# Design review: a nanobody against ribosomal protein bS6

The target is small ribosomal subunit protein bS6 from Alphaproteobacteria: MPNYEHVFICRQDLTSAQAETIAEEFKGTLIDNGGKVFGTEYWGLRSIAYRMNKNRKGHYFMFKSESNSKAVAEMERLMNIHEDIMRFLTIKVKEHADGDSIMMNNKSKDDEERV

The starting nanobody, numbered sequentially along its chain: QVQLVETGGGLVQAGGSLRLSCAASGSTFSLLAMGWFRQAPGKEREFVATILVLIDRTYYADSVKGRFTISRDNGKNMVYLQMHSLKPEDTAIYYCAAVSKSGEITIETFDYWGQGTQVTVSS

Predicted complex (target, then binder):
Amino acid sequence: MPNYEHVFICRQDLTSAQAETIAEEFKGTLIDNGGKVFGTEYWGLRSIAYRMNKNRKGHYFMFKSESNSKAVAEMERLMNIHEDIMRFLTIKVKEHADGDSIMMNNKSKDDEERV
Amino acid sequence: QVQLVETGGGLVQAGGSLRLSCAASGSTFSLLAMGWFRQAPGKEREFVATILVLIDRTYYADSVKGRFTISRDNGKNMVYLQMHSLKPEDTAIYYCAAVSKSGEITIETFDYWGQGTQVTVSS
Repeated sequence: MPNYEHVFICRQDLTSAQAETIAEEFKGTLIDNGGKVFGTEYWGLRSIAYRMNKNRKGHYFMFKSESNSKAVAEMERLMNIHEDIMRFLTIKVKEHADGDSIMMNNKSKDDEERV
Repeated sequence: QVQLVETGGGLVQAGGSLRLSCAASGSTFSLLAMGWFRQAPGKEREFVATILVLIDRTYYADSVKGRFTISRDNGKNMVYLQMHSLKPEDTAIYYCAAVSKSGEITIETFDYWGQGTQVTVSS
């Protein structure tokens, strides 16, 4: 099965705990449809839009998966209709990196203090 | 409506460096990713690099890993492709592209395309 990174964004007015519950539900969708999830990362509450009159933010999550096209399509179908999901992207990758991505590490984000 | 304009192409000798720039204008607030594709004469357009907007996460084609770097300007709608160790095989028209719709990132899902800038690498 191909390897993927799935990035999605939950609306800002959720608590991080509510957003994590939603992320767990989508992880379950991948698994229930035959996918495997090797890692889940929460990248924090971050800006979605670039320079707006209202700053919009969202809760960013990333899954590292090994999935088939059916599992990915079903998760994306549900994300597309979910009222709390603002955006989602799926990127096929050749392999997953070991350990946490740089978005989890403050060294690659040192010029903007992490909160 | 998003408009993309590439600059920075040109002629360079093998082993040289070049930096491409892409300026995005219009309704840019909906953009999720920006990237670079290239098309050599007689070949299909191929993926080079992409960057997720607002989260500086980057992805590269195997043929350019370690030689090319995609980046963006914080606070502006500019994306760059820094190219080092250029080879004659890198000769192509380089296109900036952007996507605003959720889903899998493929050449078919990029909604907006620039007109391209020529990069020619001489031996």

All structures and binding effects here are model predictions, not experimental findings.

## The CDR2 tip and the CDR3 strand

Candidate 1 makes the swaps I55K and G103F in the starting design, the initial reference. Binder Ile55 rests against target Trp43, Tyr60 and Met103, while binder Gly103 forms backbone hydrogen bonds with target Phe88 and Thr90. Applied to the reference, the pair is predicted to strongly disfavor binding. No reliable complex emerges. A charge in a hydrophobic patch or a ring crowding the paired backbones could each be responsible.

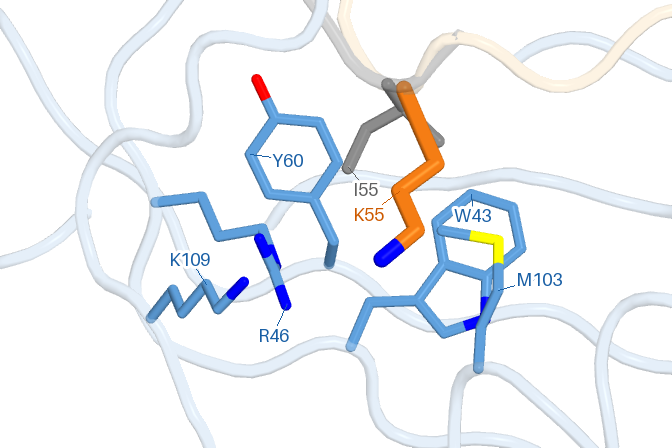
I55K near target Trp43, Tyr60 and Met103, with the old side chain gray, the new one orange and target residues blue. Throughout, dashed lines are the polar contacts of just the one model drawn; the text follows the consensus of the predictions, so the two can differ.

Candidate 2 combines K101G and S102I in CDR3. Lys101 only grazes target Leu89, whereas Ser102 lies against target Phe88 and hydrogen-bonds to its backbone. According to the structural model, these swaps greatly decrease binding. The binder finds no dependable placement, perhaps because isoleucine lacks the hydroxyl or glycine loosens the loop.

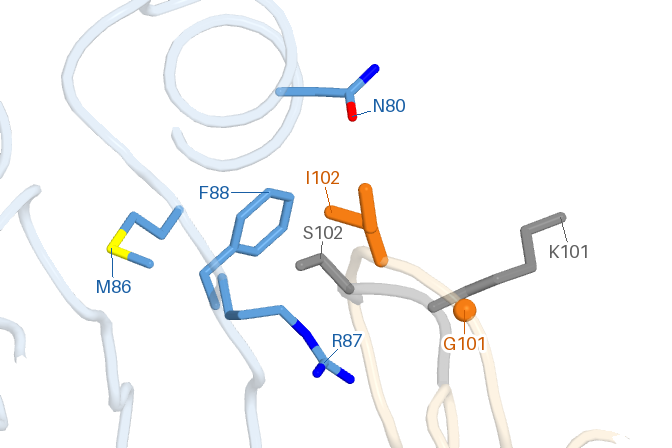
S102I and K101G near target Met86, Arg87 and Phe88.

Candidate 3 tests S102T alone, at the same serine beside target Phe88. Probably, the swap leaves the binder holding the target less tightly, by a clear predicted margin. Thr102 still touches Phe88 but loses the hydrogen bond. Binder Gly103 also loses its bond to Phe88, and binder Glu104 its contact with target Thr90. The added methyl seems to disturb the neighboring backbone.

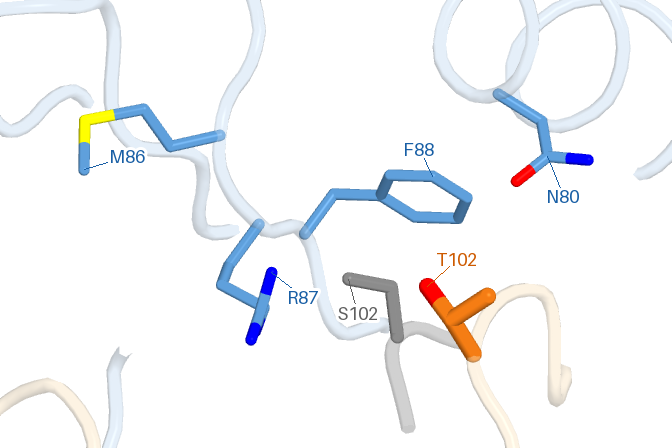
S102T near target Arg87 and Phe88.

Candidate 4 carries E104L, replacing a CDR3 glutamate that sits against target Thr90. The modeled complex suggests that this swap does not appreciably change binding, so the reference stays. Leu104 keeps the Thr90 contact, reaches target Tyr4 and bonds through its backbone to target Glu76. The charge appears dispensable, but the added contacts bring no evident gain.

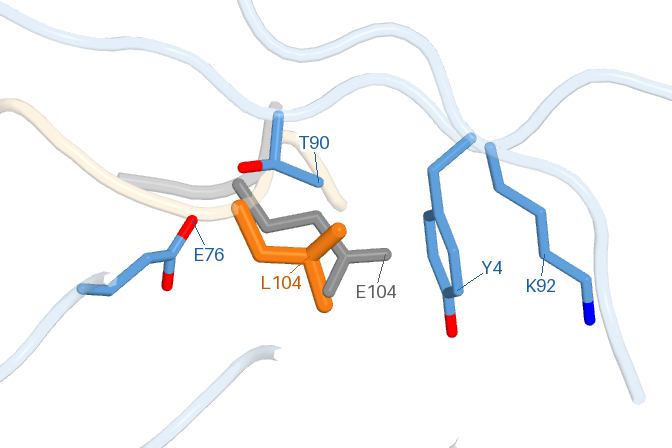
E104L near target Tyr4, Glu76 and Thr90.

## The loops along the target's sheet

Candidate 5 pairs L32F with S102E. Leu32, in CDR1, leans on target Arg87 and Leu89, and Ser102 bonds to the backbone of target Phe88. With both installed, the nanobody is predicted to prove a far inferior binder. The model cannot place it reliably. Both side chains grow, possibly crowding the same target strand.

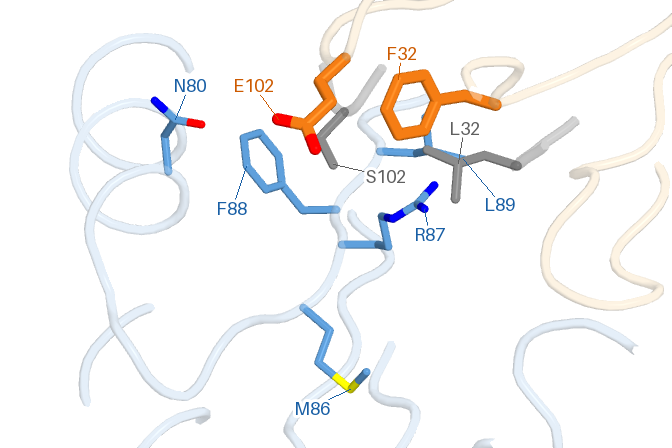
S102E and L32F near target Arg87, Phe88 and Leu89.

Candidate 6 introduces R57M and G103Y. Arg57, in CDR2, forms a salt bridge with target Glu5 and touches target Trp43, while Gly103 pairs with the target backbone. Applied to the reference, the swaps are expected to heavily disfavor binding. No trustworthy pose results. Methionine cannot make the salt bridge, and tyrosine may not fit where glycine did.

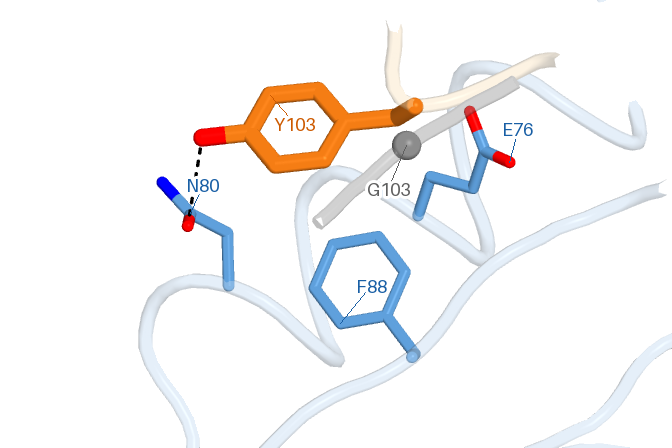
G103Y near target Glu76, Asn80 and Phe88.

Candidate 7 brings together L54Q, I55D and E104H. Binder Leu54 contacts target Ile48, Ala49 and Tyr50, Ile55 occupies the target's Trp43 patch, and Glu104 meets target Thr90. According to the structural model, the trio sharply decreases binding. The binding mode becomes uncertain. Making the hydrophobic CDR2 tip polar is a plausible cause, though the histidine may contribute.

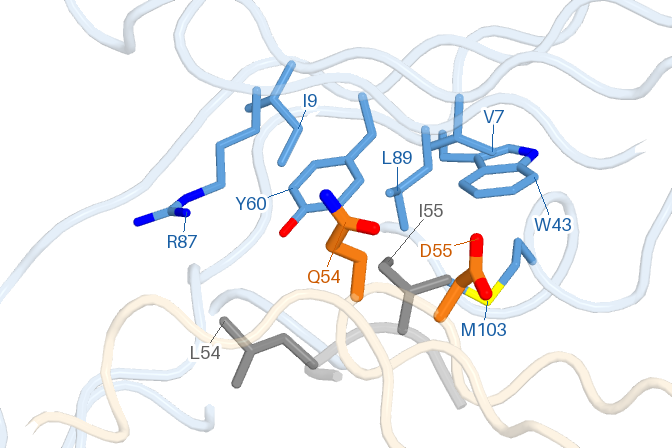
L54Q and I55D near target Val7, Trp43, Tyr60 and Leu89.

Candidate 8 uses R57H and G103L, altering the salt bridge to target Glu5 and the glycine paired with target Phe88 and Thr90. Probably, this leaves the binder gripping the target far less tightly in the prediction. Again no credible complex forms. Histidine is shorter than arginine and mostly uncharged, and leucine adds bulk where there may be no room.

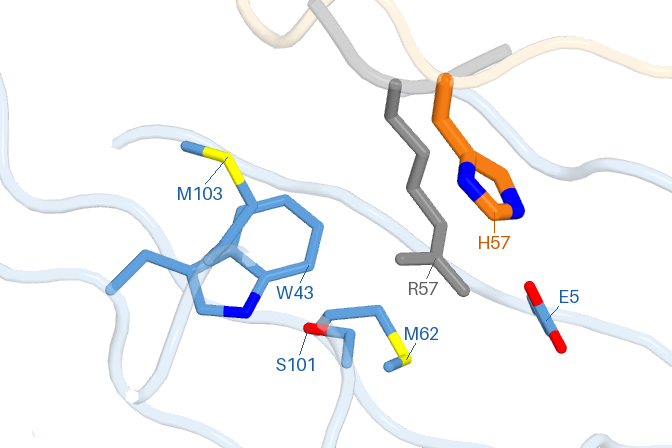
R57H near target Glu5 and Trp43.

## Around target Arg87 and Phe88

Candidate 9 makes the single CDR1 swap S30T, at a serine that just brushes target Arg87. The modeled complex suggests that it plainly tightens binding, and this design becomes the reference. The Thr30 backbone hydrogen-bonds to Arg87, and framework Asn77 gains a hydrogen bond to target Arg51. Since neither bond uses the new side chain, threonine may act by settling the loop.

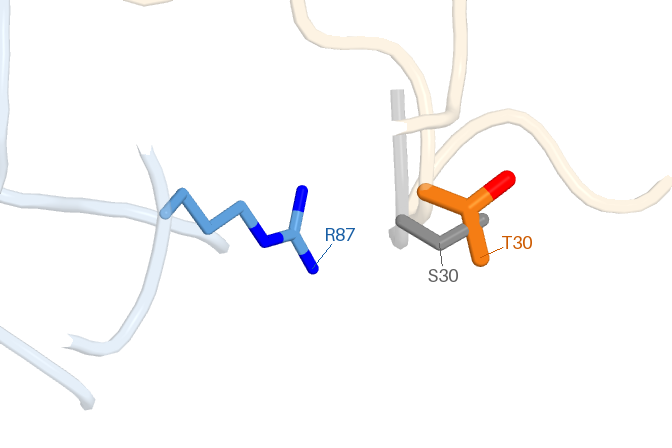
S30T beside target Arg87.

Candidate 10 combines Y59D, S102N and E104L. In the current reference, binder Tyr59 only skims target Ile91, Ser102 bonds to the backbone of target Phe88, and Glu104 touches target Thr90. With these installed, the nanobody is predicted to prove a clearly superior binder, and all three carry forward in the new reference.

The pose shifts, bringing binder Arg57 against target Ile91, while Asp59 has no lasting contact. Asn102 keeps the Phe88 interactions and also touches and hydrogen-bonds to target Arg87. Leu104 lies against target Tyr4 and Thr90. The asparagine's amide is an attractive explanation, as E104L was neutral earlier, but the swaps cannot be separated.

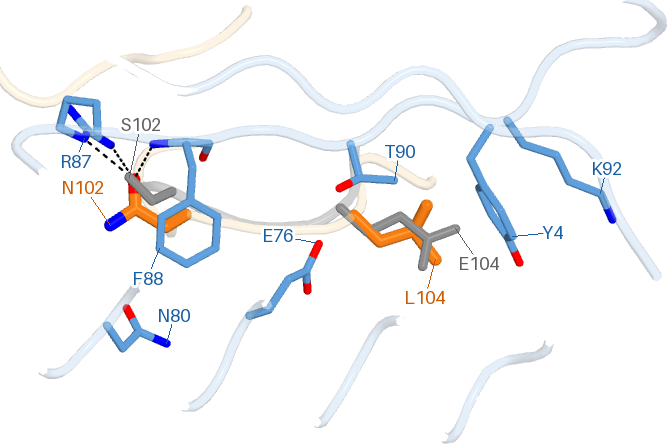
E104L and S102N near target Tyr4, Arg87, Phe88 and Thr90.

Candidate 11 carries T30V, N102K and L104T. Binder Thr30 and Asn102 both bond to target Arg87, and Leu104 covers target Tyr4 and Thr90. Applied to the reference, the set is computed to strongly disfavor binding. No stable placement is found. Lysine beside Arg87 may be repelled, although the other swaps could also matter.

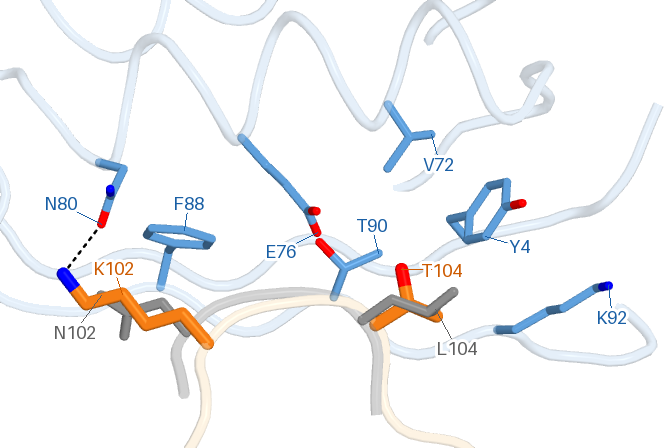
N102K and L104T near target Tyr4, Phe88 and Thr90.

Candidate 12 pairs T30Q and L32F in CDR1, where Thr30 bonds to target Arg87 and Leu32 rests against it. According to the structural model, the pair greatly decreases binding. Yet Gln30 keeps the backbone bond, and Phe32 spreads across target Arg87, Phe88 and Leu89. These contacts do not explain the loss.

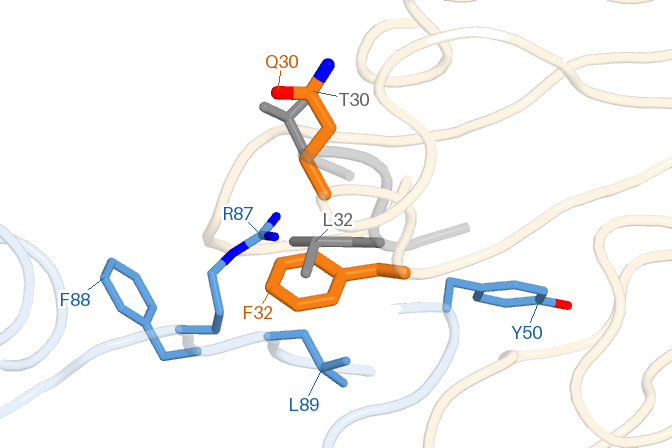
L32F and T30Q near target Arg87, Phe88 and Leu89.

Candidate 13 introduces N102P and I105L. Binder Asn102 bonds to target Arg87 and Phe88, while Ile105 touches target Leu89 and pairs with the Thr90 backbone. Probably, the swaps leave the binder attached far less tightly in the model. Pro102 merely touches Phe88, and Leu105 keeps only the backbone pairing. Binder Thr30 and Ser100 lose their bonds to Arg87, and Arg57 leaves target Ile91. New contacts from binder Phe29 to Arg87 and Leu52 to Leu89 apparently cannot compensate.

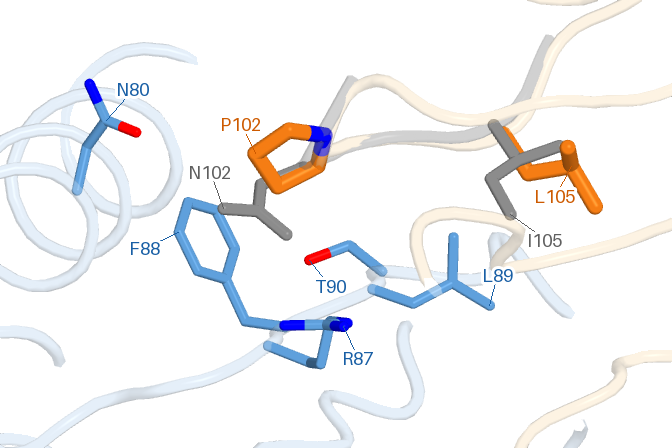
N102P and I105L near target Arg87, Phe88, Leu89 and Thr90.

Candidate 14 makes L31F and L32W in CDR1. Leu31 lightly brushes target Tyr50 and Arg87, and Leu32 lies against Arg87. The modeled complex suggests that the pair greatly loosens binding. Phe31 finds no steady partner, while Trp32 contacts target Arg87, Phe88 and Leu89 and bonds to the Phe88 backbone. Binder Thr30 and Leu54 also reach target Tyr50 and Ile48, respectively. Strain from the rings is possible, but the contacts give no clear reason.

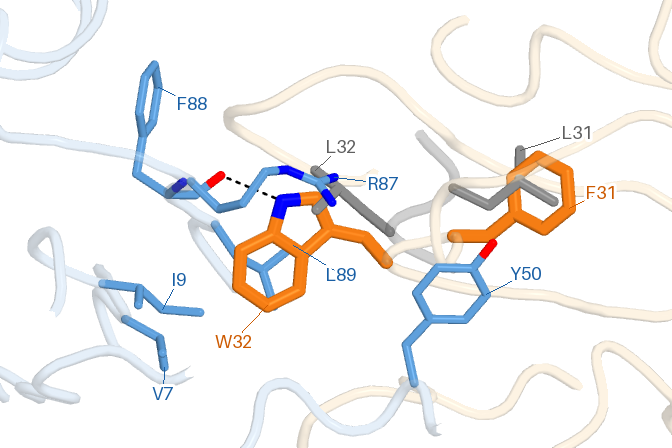
L32W and L31F near target Tyr50, Arg87, Phe88 and Leu89.

Candidate 15 combines T30L, G103Q and I105R. Binder Thr30 bonds to target Arg87, Gly103 and Ile105 pair with the target strand, and Ile105 also touches target Leu89. With these installed, the nanobody is expected to prove a much inferior binder. Its pose cannot be resolved. Glutamine may obstruct the pairing, and arginine is a poor chemical match for Leu89.

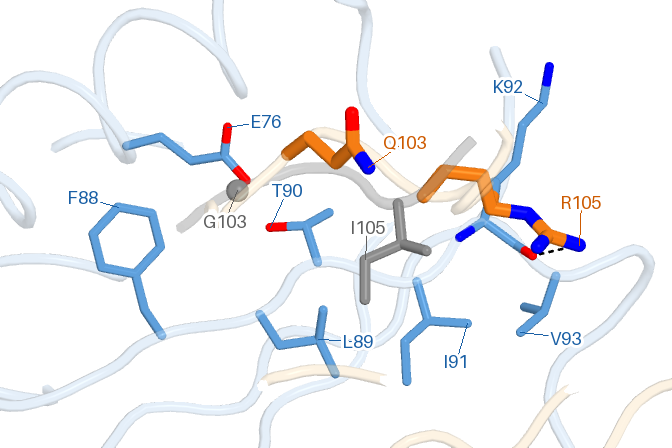
I105R and G103Q near target Phe88, Leu89 and Thr90.

## The hydrophobic face and its rim

Candidate 16 carries T28W, I55L and I105F. Binder Thr28 grazes target Tyr50, Ile55 now sits against target Val7 and Trp43, and Ile105 touches target Leu89. Applied to the reference, the set is predicted to be roughly binding-neutral, and it is not kept. In a shifted pose, Trp28 only skims target Arg51 and Asn53, Leu55 adds target Ile91, and Phe105 retains just its backbone bond to target Thr90. Binder Leu32 gains Leu89 while Arg57 loses Ile91, so the changes may cancel.

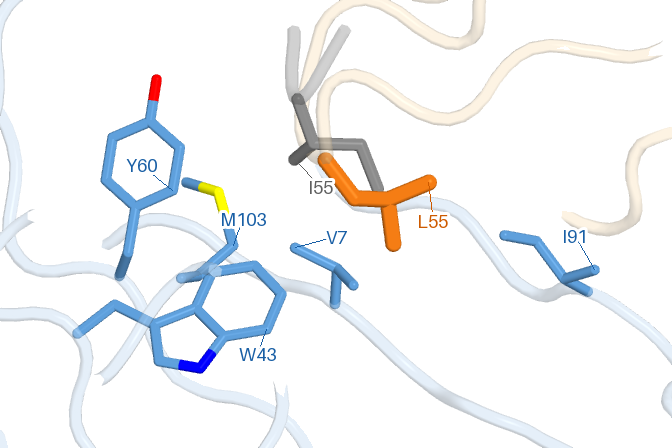
I55L near target Val7, Trp43 and Ile91.

Candidate 17 pairs L52Y and D56P in CDR2. Leu52 contacts target Ile91, and Asp56 has no consistent partner. According to the structural model, the pair clearly increases binding, making this design the reference. Tyr52 spans target Leu89 and Ile91, and Pro56 meets target Met103. Wider hydrophobic coverage and a stiffer loop could both help, though neither swap is tested alone.

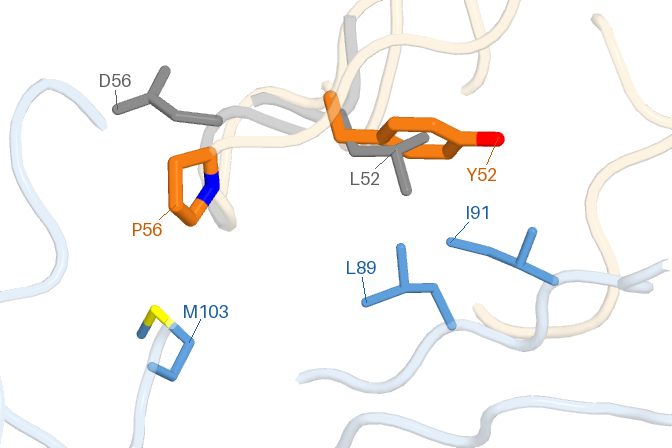
L52Y and D56P near target Leu89, Ile91 and Met103.

Candidate 18 brings T30W, L32Q and R57L. Binder Thr30 and Leu32 engage target Arg87, while Arg57 forms the salt bridge to target Glu5 and touches Ile91. Probably, the swaps leave the binder holding on less tightly, a clear predicted loss. The pose shifts. Trp30 and Gln32 both lie against Arg87, Trp30 keeps the backbone bond, Gln32 bonds to the target's Phe88 backbone, and binder Ile55 reaches target Leu89. Leu57, however, scarcely meets Ile91, and the missing salt bridge may outweigh the gains.

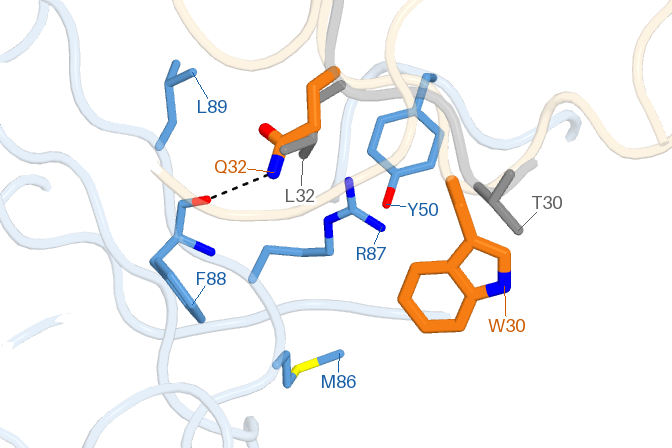
L32Q and T30W near target Arg87, Phe88 and Leu89.

## What the target wants

The best design is candidate 17, which carries S30T, L52Y, D56P, Y59D, S102N and E104L and is predicted to bind far better than the start: QVQLVETGGGLVQAGGSLRLSCAASGSTFTLLAMGWFRQAPGKEREFVATIYVLIPRTDYADSVKGRFTISRDNGKNMVYLQMHSLKPEDTAIYYCAAVSKNGLITIETFDYWGQGTQVTVSS

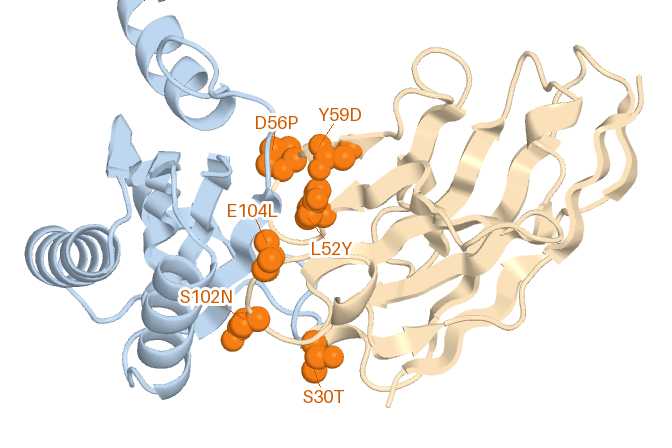
The whole final complex, with the target pale blue, the binder pale orange and side chains that differ from the start as orange spheres.

The predictions favor a CDR3 whose backbone pairs with target Phe88 and Thr90 through binder Gly103 and Ile105. Every candidate replacing the glycine loses its pose, although each has other swaps too. Binder position 102 does best with asparagine, which bonds to both target Arg87 and Phe88, and even threonine falls short of the original serine. Position 104 accepts leucine against target Tyr4 and Thr90.

In CDR1, the predictions favor Thr30 and Leu32 against target Arg87, with Phe29 retained against target Arg51 and Met52. In CDR2, they favor hydrophobic surfaces: Tyr52 over target Leu89 and Ile91, Leu54 against Arg87, isoleucine or perhaps leucine at 55 against Val7 and Trp43, and Pro56 beside Met103. Binder Arg57 supplies the positive charge for target Glu5.

On evidence mostly from combined swaps, the predictions argue against side chains at binder position 103, charges at 55 or 102, aromatic rings at 32 and loss of Arg57. Extra contacts alone are a poor guide to predicted binding on this target.